Designing a minibinder against a DUF1064 protein

The target is a bacterial DUF1064 domain-containing protein. Its binding site combines a helical surface, rich in basic side chains, with an exposed strand edge.

Target sequence: MKKKSYRGTRCEKRTMSKCADGVARTYSVLESKYADKLEADPNVKEFRCQVLLEGLDIGKYCSDFVATKVDGELMVRECVYRKHLTKPMTAKLLDASRNFWRRRWVEDWGIVVDKKEDADGEKPTD

Starting binder, 67 residues: QERELREALADEIQEKVRQEVIEEFIEYWKEKKAAGEDYDPEGEFPYSDEVKEYWIDVLNHITFELQ

Here is the predicted structure of the unmutated complex.
């Protein structure tokens, strides 16, 4: 499981002013870069990392980022390396997240992927 | 004007990435089916045309961001 294996990797902890929990917890370079983007984004009021989705049939799953935009609407982003997007289990987990948030009227749901040149020349650190 | 050009280029790059991801997904699934594999290596999810077609539709309608 992507998220279960993900829990066994290095966690980077940083104090970030827009992080509602006080500490941004990221488990990959991709997540770390995206946390920096959220911190700098004027349309983002605050964000949370690793938000547990309760009640999923697939088991424990955390959304990587849930942000509150300045207009009050939520934004959800799942960070996924391109090499994992080909796999059916990744699709299953992402679909569960997407449907969870759609049932809660969160329309701004998306994925964050790495650049092709990074994928070709570099192994992920997660 | 410069801002509008920058935004248009960003949209074009994101759509290129979406197309690449879909193509990579299709090729991976085709390769696995041609090799006679019924499930992904972890054994939890079937390589079915129905699931593939559903997911391609999702990929065409979600937001992509490049980092």
């Amino acid at each position: 499981m992507k998220k279960k294996s993900y829990r066994g990797t290095r966690c980077e902890k940083r104090t970030m002013s827009k992080c509602a929990d006080g500490v941004a917890r990221t488990y990959s370079v991709l997540e770390s870069k995206y946390a920096d983007k959220l911190e700098a984004d004027p349309n983002v009021k605050e964000f949370r990392c690793q938000v547990l989705l309760e009640g999923l049939d697939i088991g424990k799953y955390c959304s990587d980022f849930v942000a509150t935009k300045v207009d009050g609407e939520l934004m959800v982003r799942e960070c996924v390396y391109r090499k994992h997007l080909t796999k059916p289990m990744t699709a299953k987990l992402l679909d569960a997240s997407r449907n969870f948030w759609r049932r809660r009227w969160v329309e701004d749901w998306g994925i964050v992927v790495d650049k092709k040149e990074d994928a070709d020349g570099e192994k992920p650190t997660d | 004007q410069e801002r509008e050009l920058r935004e248009a280029l960003a949209d074009e790059i994101q759509e290129k990435v979406r197309q690449e991801v879909i193509e990579e997904f299709i090729e991976y699934w085709k390769e696995k089916k041609a090799a006679g594999e019924d499930y992904d290596p972890e054994g939890e999810f079937p390589y079915s045309d129905e699931v593939k077609e559903y997911w391609i539709d999702v990929l065409n309608h979600i937001t992509f961001e490049l980092q």

The binder's first helix lies along target Arg82 to Pro88, and its second along target Ala91 to Arg98. A short terminal strand pairs with the backbone of target Ile111 and Val113. Every structure here, like every gain, loss or tie, is a computational estimate rather than a measurement. Each variant is made from the running best, initially the starting binder.

The model suggests that Y28K with F64Y leaves affinity far lower than before. In the binder's first helix, Lys28 keeps the contact with target Thr86 but loses target Lys87. On the strand, Tyr64 packs against target Tyr34 and Val112 instead of Ile111 and Val113, and the binder shifts. The added hydroxyl may suit the original hydrophobic spot poorly.

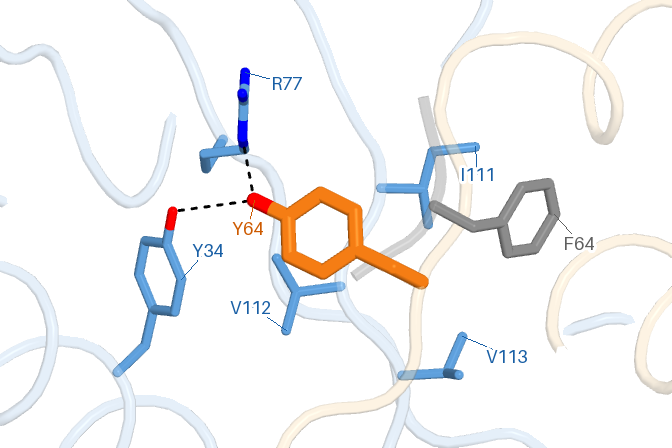
F64Y beside target Tyr34, Ile111, Val112 and Val113, with the old side chain gray, the new one orange and target residues blue. The close-ups each come from a single predicted structure, whose polar contacts are dashed; the text counts only contacts that most of the models share.

Applied to this binder, F25V with F64I is predicted to be detrimental to binding. The smaller Val25 touches target Leu85 as well as Thr86, while Ile64 packs against target Lys37 and Val112. The binder again moves, and its Trp55 loses target Asp95.

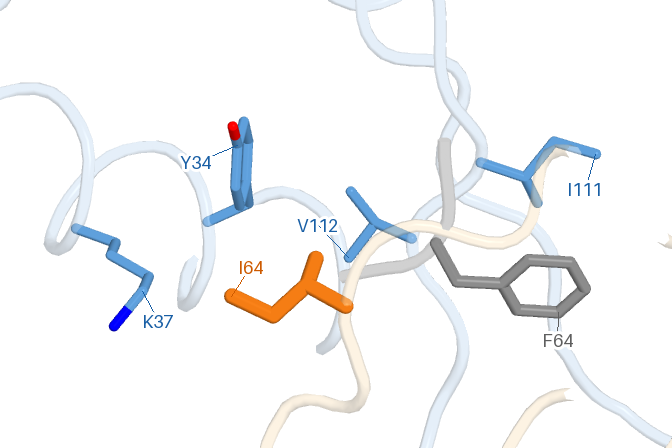
F64I near target Lys37, Ile111 and Val112, with the old binder superimposed on the new pose.

Consider I62V with T63K. Relative to the running best, predicted affinity is raised. Val62, just before the binder's strand, keeps target Trp109 but gives up Ile111. Lys63 preserves the backbone pairing and adds a salt bridge to target Asp108, which may outweigh its closeness to the positive target Arg77. Both changes are carried forward.

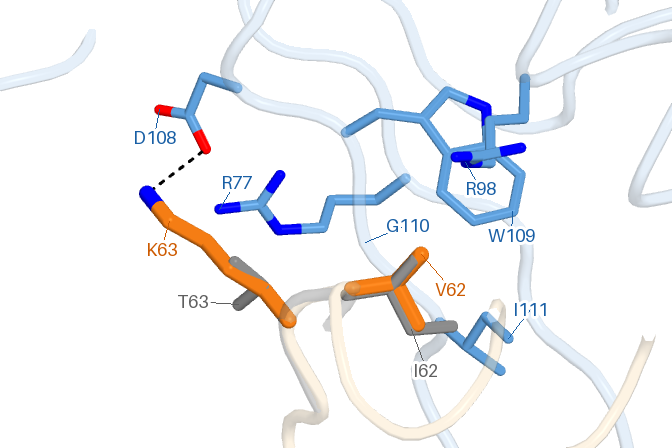
T63K and I62V among target Arg77, Asp108, Trp109 and Ile111.

Swapped into the running best, V17I and L59Y are expected to impair binding severely. Ile17 reaches target Val113, and Tyr59, in the second helix, hydrogen-bonds to the backbone of target Leu85. However, binder Trp29 loses its hydrogen bond to target Thr86, and Trp55 leaves target Leu94. The added bulk may displace useful contacts.

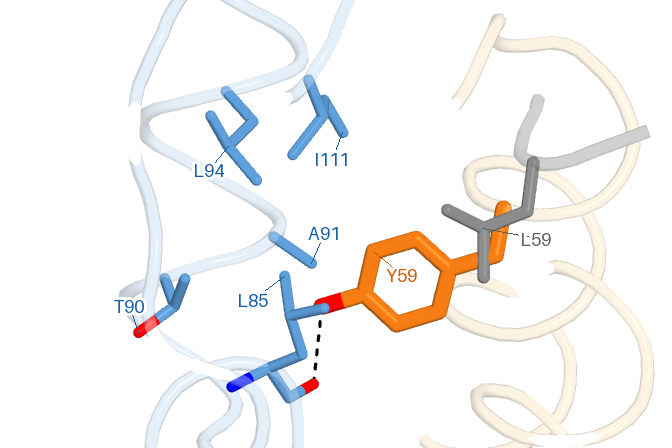
L59Y beside target Leu85, Ala91 and Leu94.

Against the target, G43H with F64H makes for a far worse binder in the model. Gly43, in a binder loop, only grazes target Met89, whereas Phe64 rests on target Ile111, a poor partner for polar histidine. The variant cannot be placed reliably, so no new contacts can explain the result.

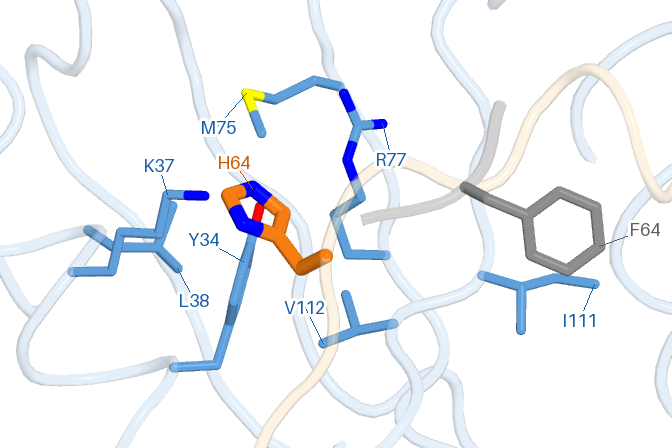
F64H, superimposed on the earlier pose, near target Tyr34, Ile111 and Val112.

The model suggests that E65L with L66I leaves affinity much lower. On the binder's strand, Glu65 forms salt bridges with target Lys37 and Arg77 and a hydrogen bond with target Tyr34. Leucine keeps the backbone pairing but can make none of these, a likely cost. Ile66 also loses target Val113.

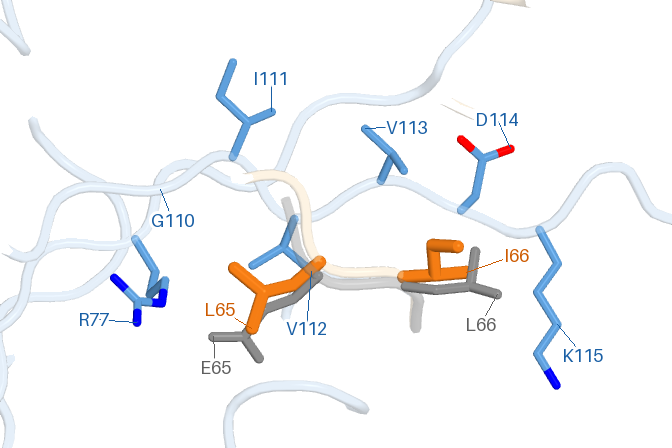
E65L and L66I beside target Arg77, Val112, Val113 and Lys115.

Applied together, K63T and L66Y are predicted to be detrimental to binding. Restoring threonine removes the salt bridge to target Asp108, while the larger Tyr66 exchanges hydrophobic target Val113 for charged Asp114. Either could contribute.

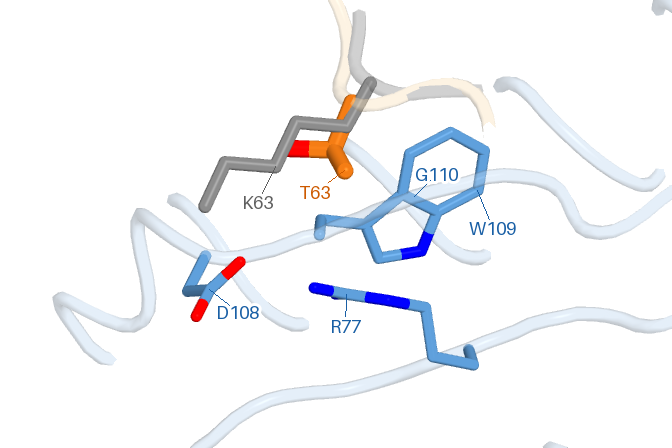
K63T near target Arg77, Asp108 and Trp109.

Consider E20K with L66A. Computed affinity falls below that of the running best. Reversing the charge at binder position 20, in the first helix, removes a salt bridge to target Arg82. The short Ala66 still touches target Lys115 but no longer reaches Val113.

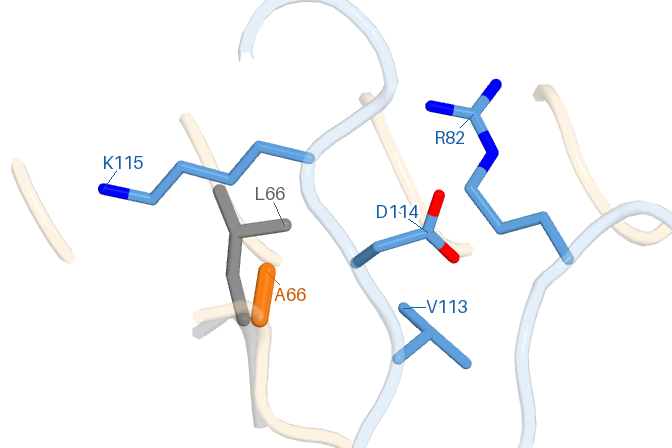
L66A near target Val113, Asp114 and Lys115.

Swapped into the running best, Y28E and G43L sharply impair modelled binding. Glu28 hydrogen-bonds to target Thr86 but loses the ring's contact with target Lys87. Leu43 settles against target Met89, yet binder Asp40 leaves target Pro88, and Trp29 loses its hydrogen bond to target Thr86. The fit around this target loop seems easily disturbed.

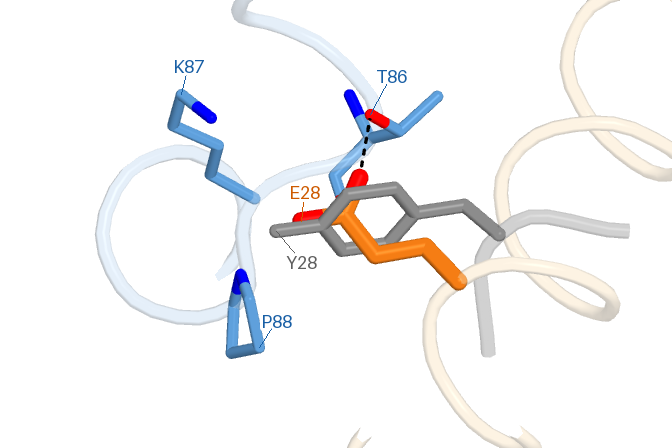
Y28E beside target Thr86, Lys87 and Pro88.

F45I with L66A makes for a better binder, by prediction. Phe45, in the binder's loop, lies against target Pro88 and Lys92, whereas Ile45 finds no lasting contact here, and Ala66 only brushes the target. These losses do not explain the gain, although a new backbone hydrogen bond from binder Lys63 to target Trp109 may help. Both changes are carried forward.

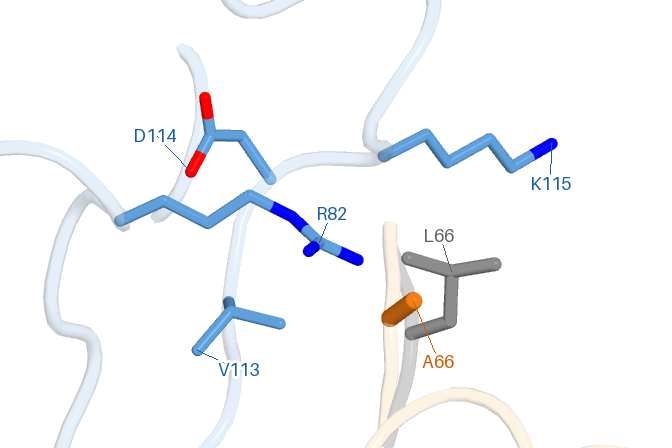
L66A with target Arg82, Val113 and Lys115.

The model suggests that V51Y with H61R leaves affinity about where it was. Neither original residue, both in the second helix, holds a contact with the target. Tyr51 now reaches target Ala91 and Arg61 skims target Arg98, so added packing could be offset by like charges. The variant is not kept.

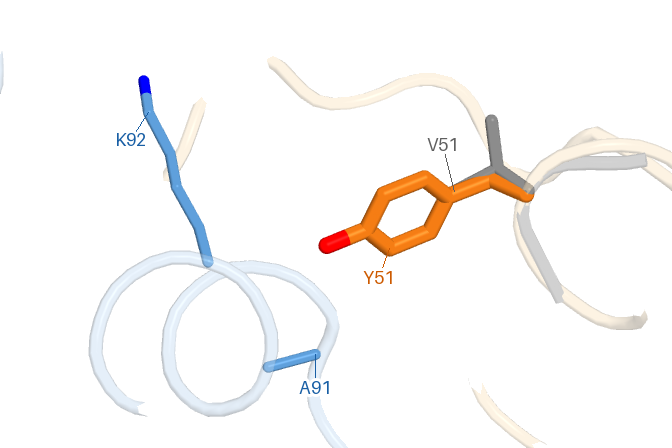
V51Y beside target Ala91 and Lys92.

Applied to this binder, Y47M with V58N is predicted to weaken binding. Met47 maintains the loop's contact with target Pro88. In the second helix, Asn58 trades packing against target Arg98 for a hydrogen bond to target Asp95, which may not repay the cost of taking a polar group out of water.

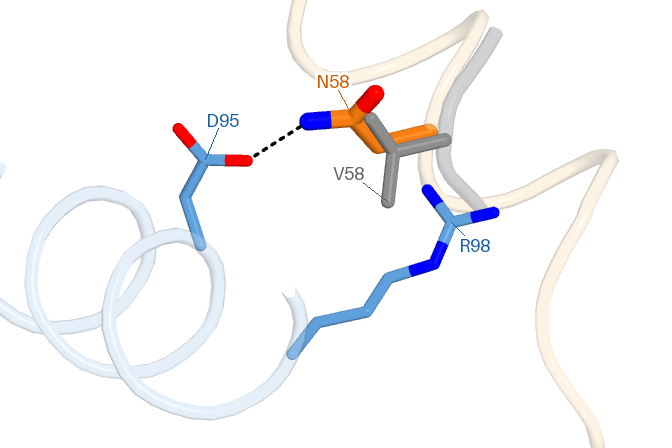
V58N near target Asp95 and Arg98.

Consider E24R with K63L. Predicted affinity is greatly lowered. The changes remove the binder's side of two salt bridges, Glu24 to target Arg82 and Lys63 to target Asp108. Lost charge pairing is a plausible cause, but the model finds no dependable arrangement of the complex to inspect.

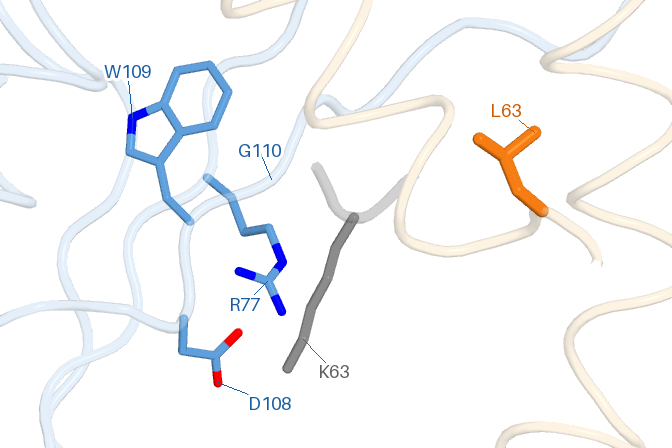
K63L, superimposed on the earlier pose, near target Arg77, Asp108 and Trp109.

Swapped into the running best, E20S and E65H are expected to impair binding greatly. Ser20 hydrogen-bonds to target Arg82 and His65 to target Arg77, where the glutamates make salt bridges. Position 65 also loses target Tyr34 and Lys37. Neutral hydrogen bonds appear to be poor substitutes for negative charge here.

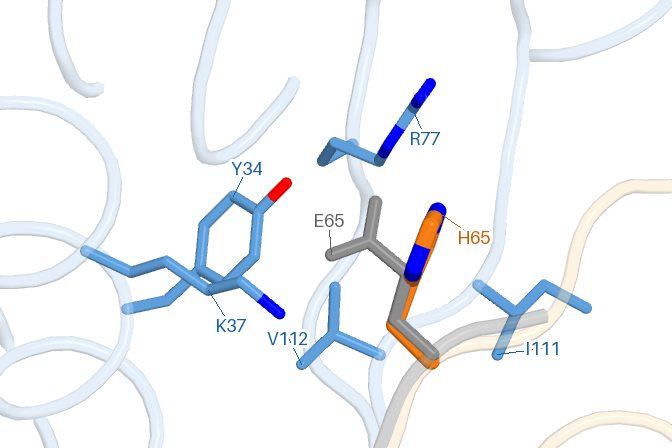
E65H among target Tyr34, Lys37 and Arg77.

Against the target, E42D with K63T makes for a worse binder in the model. The shorter Asp42 loses its loop contact with target Met89. Thr63 gives up both the salt bridge to target Asp108 and the backbone bond to target Trp109, again consistent with a preference for lysine.

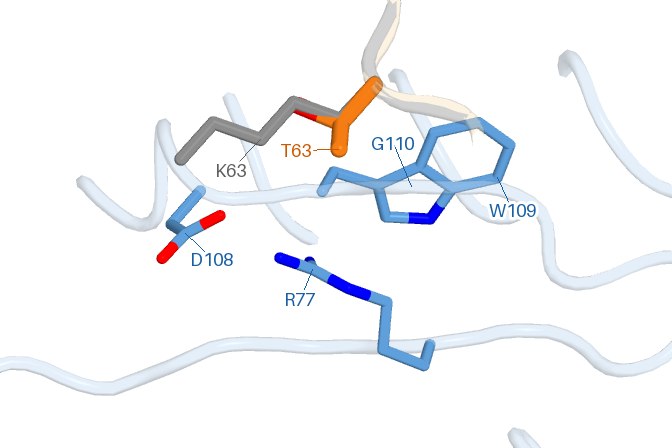
K63T beside target Arg77, Asp108 and Trp109.

The model suggests that G43S with V51Y leaves affinity higher than before. Where glycine has no stable contact, Ser43 nestles against target Pro88 and Met89 and hydrogen-bonds through its backbone to target Lys92. Tyr51 again reaches target Ala91. Its earlier tie alongside H61R points toward serine as the source of the gain, though neither change is tested alone. Both are carried forward.

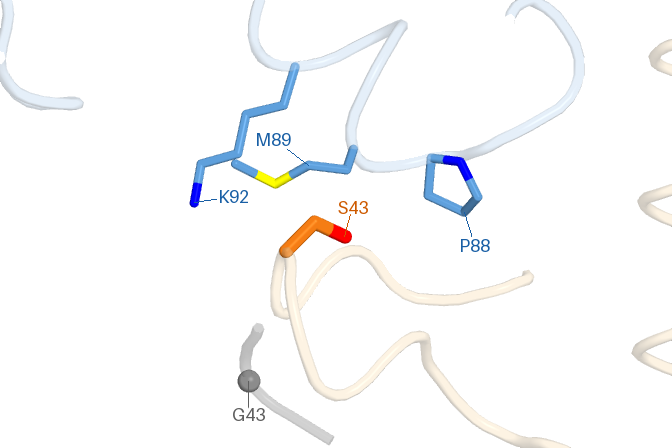
G43S near target Pro88, Met89 and Lys92, with the old binder superimposed on the new pose.

Applied together, K63N and F64Y are predicted to be highly detrimental. Asn63 loses target Asp108 and Trp109, and Tyr64 moves from target Ile111 to Tyr34, Lys37 and Val112. The binder shifts, as in the earlier Tyr64 and Ile64 variants, suggesting that phenylalanine helps hold the strand in register.

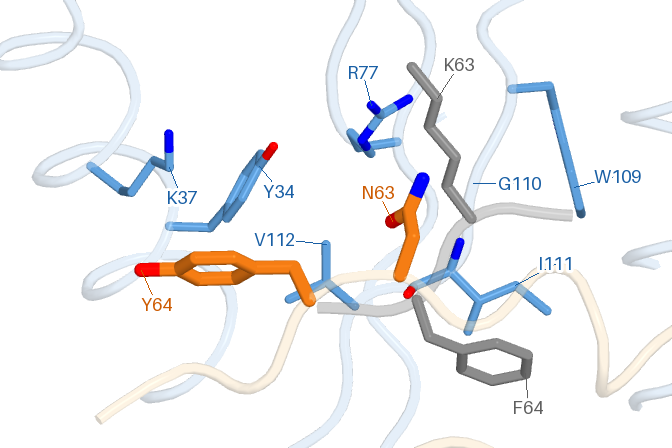
K63N and F64Y among target Tyr34, Lys37, Trp109 and Ile111.

Consider Y28F with Y54F, which removes one hydroxyl from each helix. Computed affinity drops steeply. Phe28 loses target Lys87, and Phe54 still touches target Asp95 but cannot hydrogen-bond to it. The binder repositions, and its Trp29 and Ser43 leave target Pro88, so one or both hydroxyls may help set its orientation.

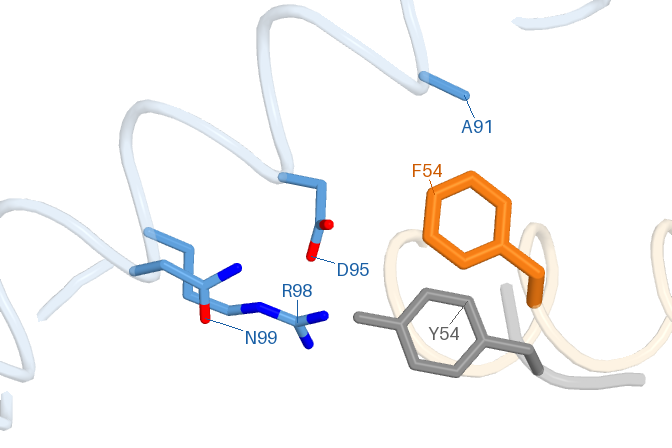
Y54F beside target Ala91, Asp95 and Arg98.

The overall best design carries G43S, F45I, V51Y, I62V, T63K and L66A. It is predicted to bind far better than the starting binder, with a confidently modelled interface in which Ile45 does touch target Pro88 and Lys92.

Final sequence: QERELREALADEIQEKVRQEVIEEFIEYWKEKKAAGEDYDPESEIPYSDEYKEYWIDVLNHVKFEAQ

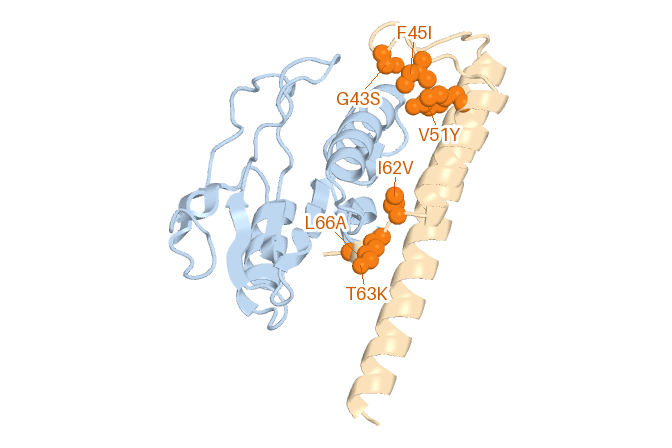
The final complex, with the target pale blue, the binder pale orange and side chains that differ from the start as orange spheres.

Because the changes come in pairs, preferences at single positions remain inferences. The predictions favor a binder strand paired with target Trp109, Ile111 and Val113, carrying a positive Lys63 toward target Asp108, a nonpolar aromatic Phe64 on target Ile111, and a negative Glu65 toward target Lys37 and Arg77. Binder position 66 can be small.

On the binder's helices, they favor glutamates at 20 and 24 facing target Arg82, Tyr28 and Trp29 over target Thr86 to Pro88, Tyr54 and Trp55 at target Asp95, and nonpolar Val58 against target Arg98. A small serine suits loop position 43. They argue against removing or reversing the paired charges, replacing Phe64, stripping the hydroxyls from Tyr28 and Tyr54 together, and placing bulky side chains at binder positions 43 or 59.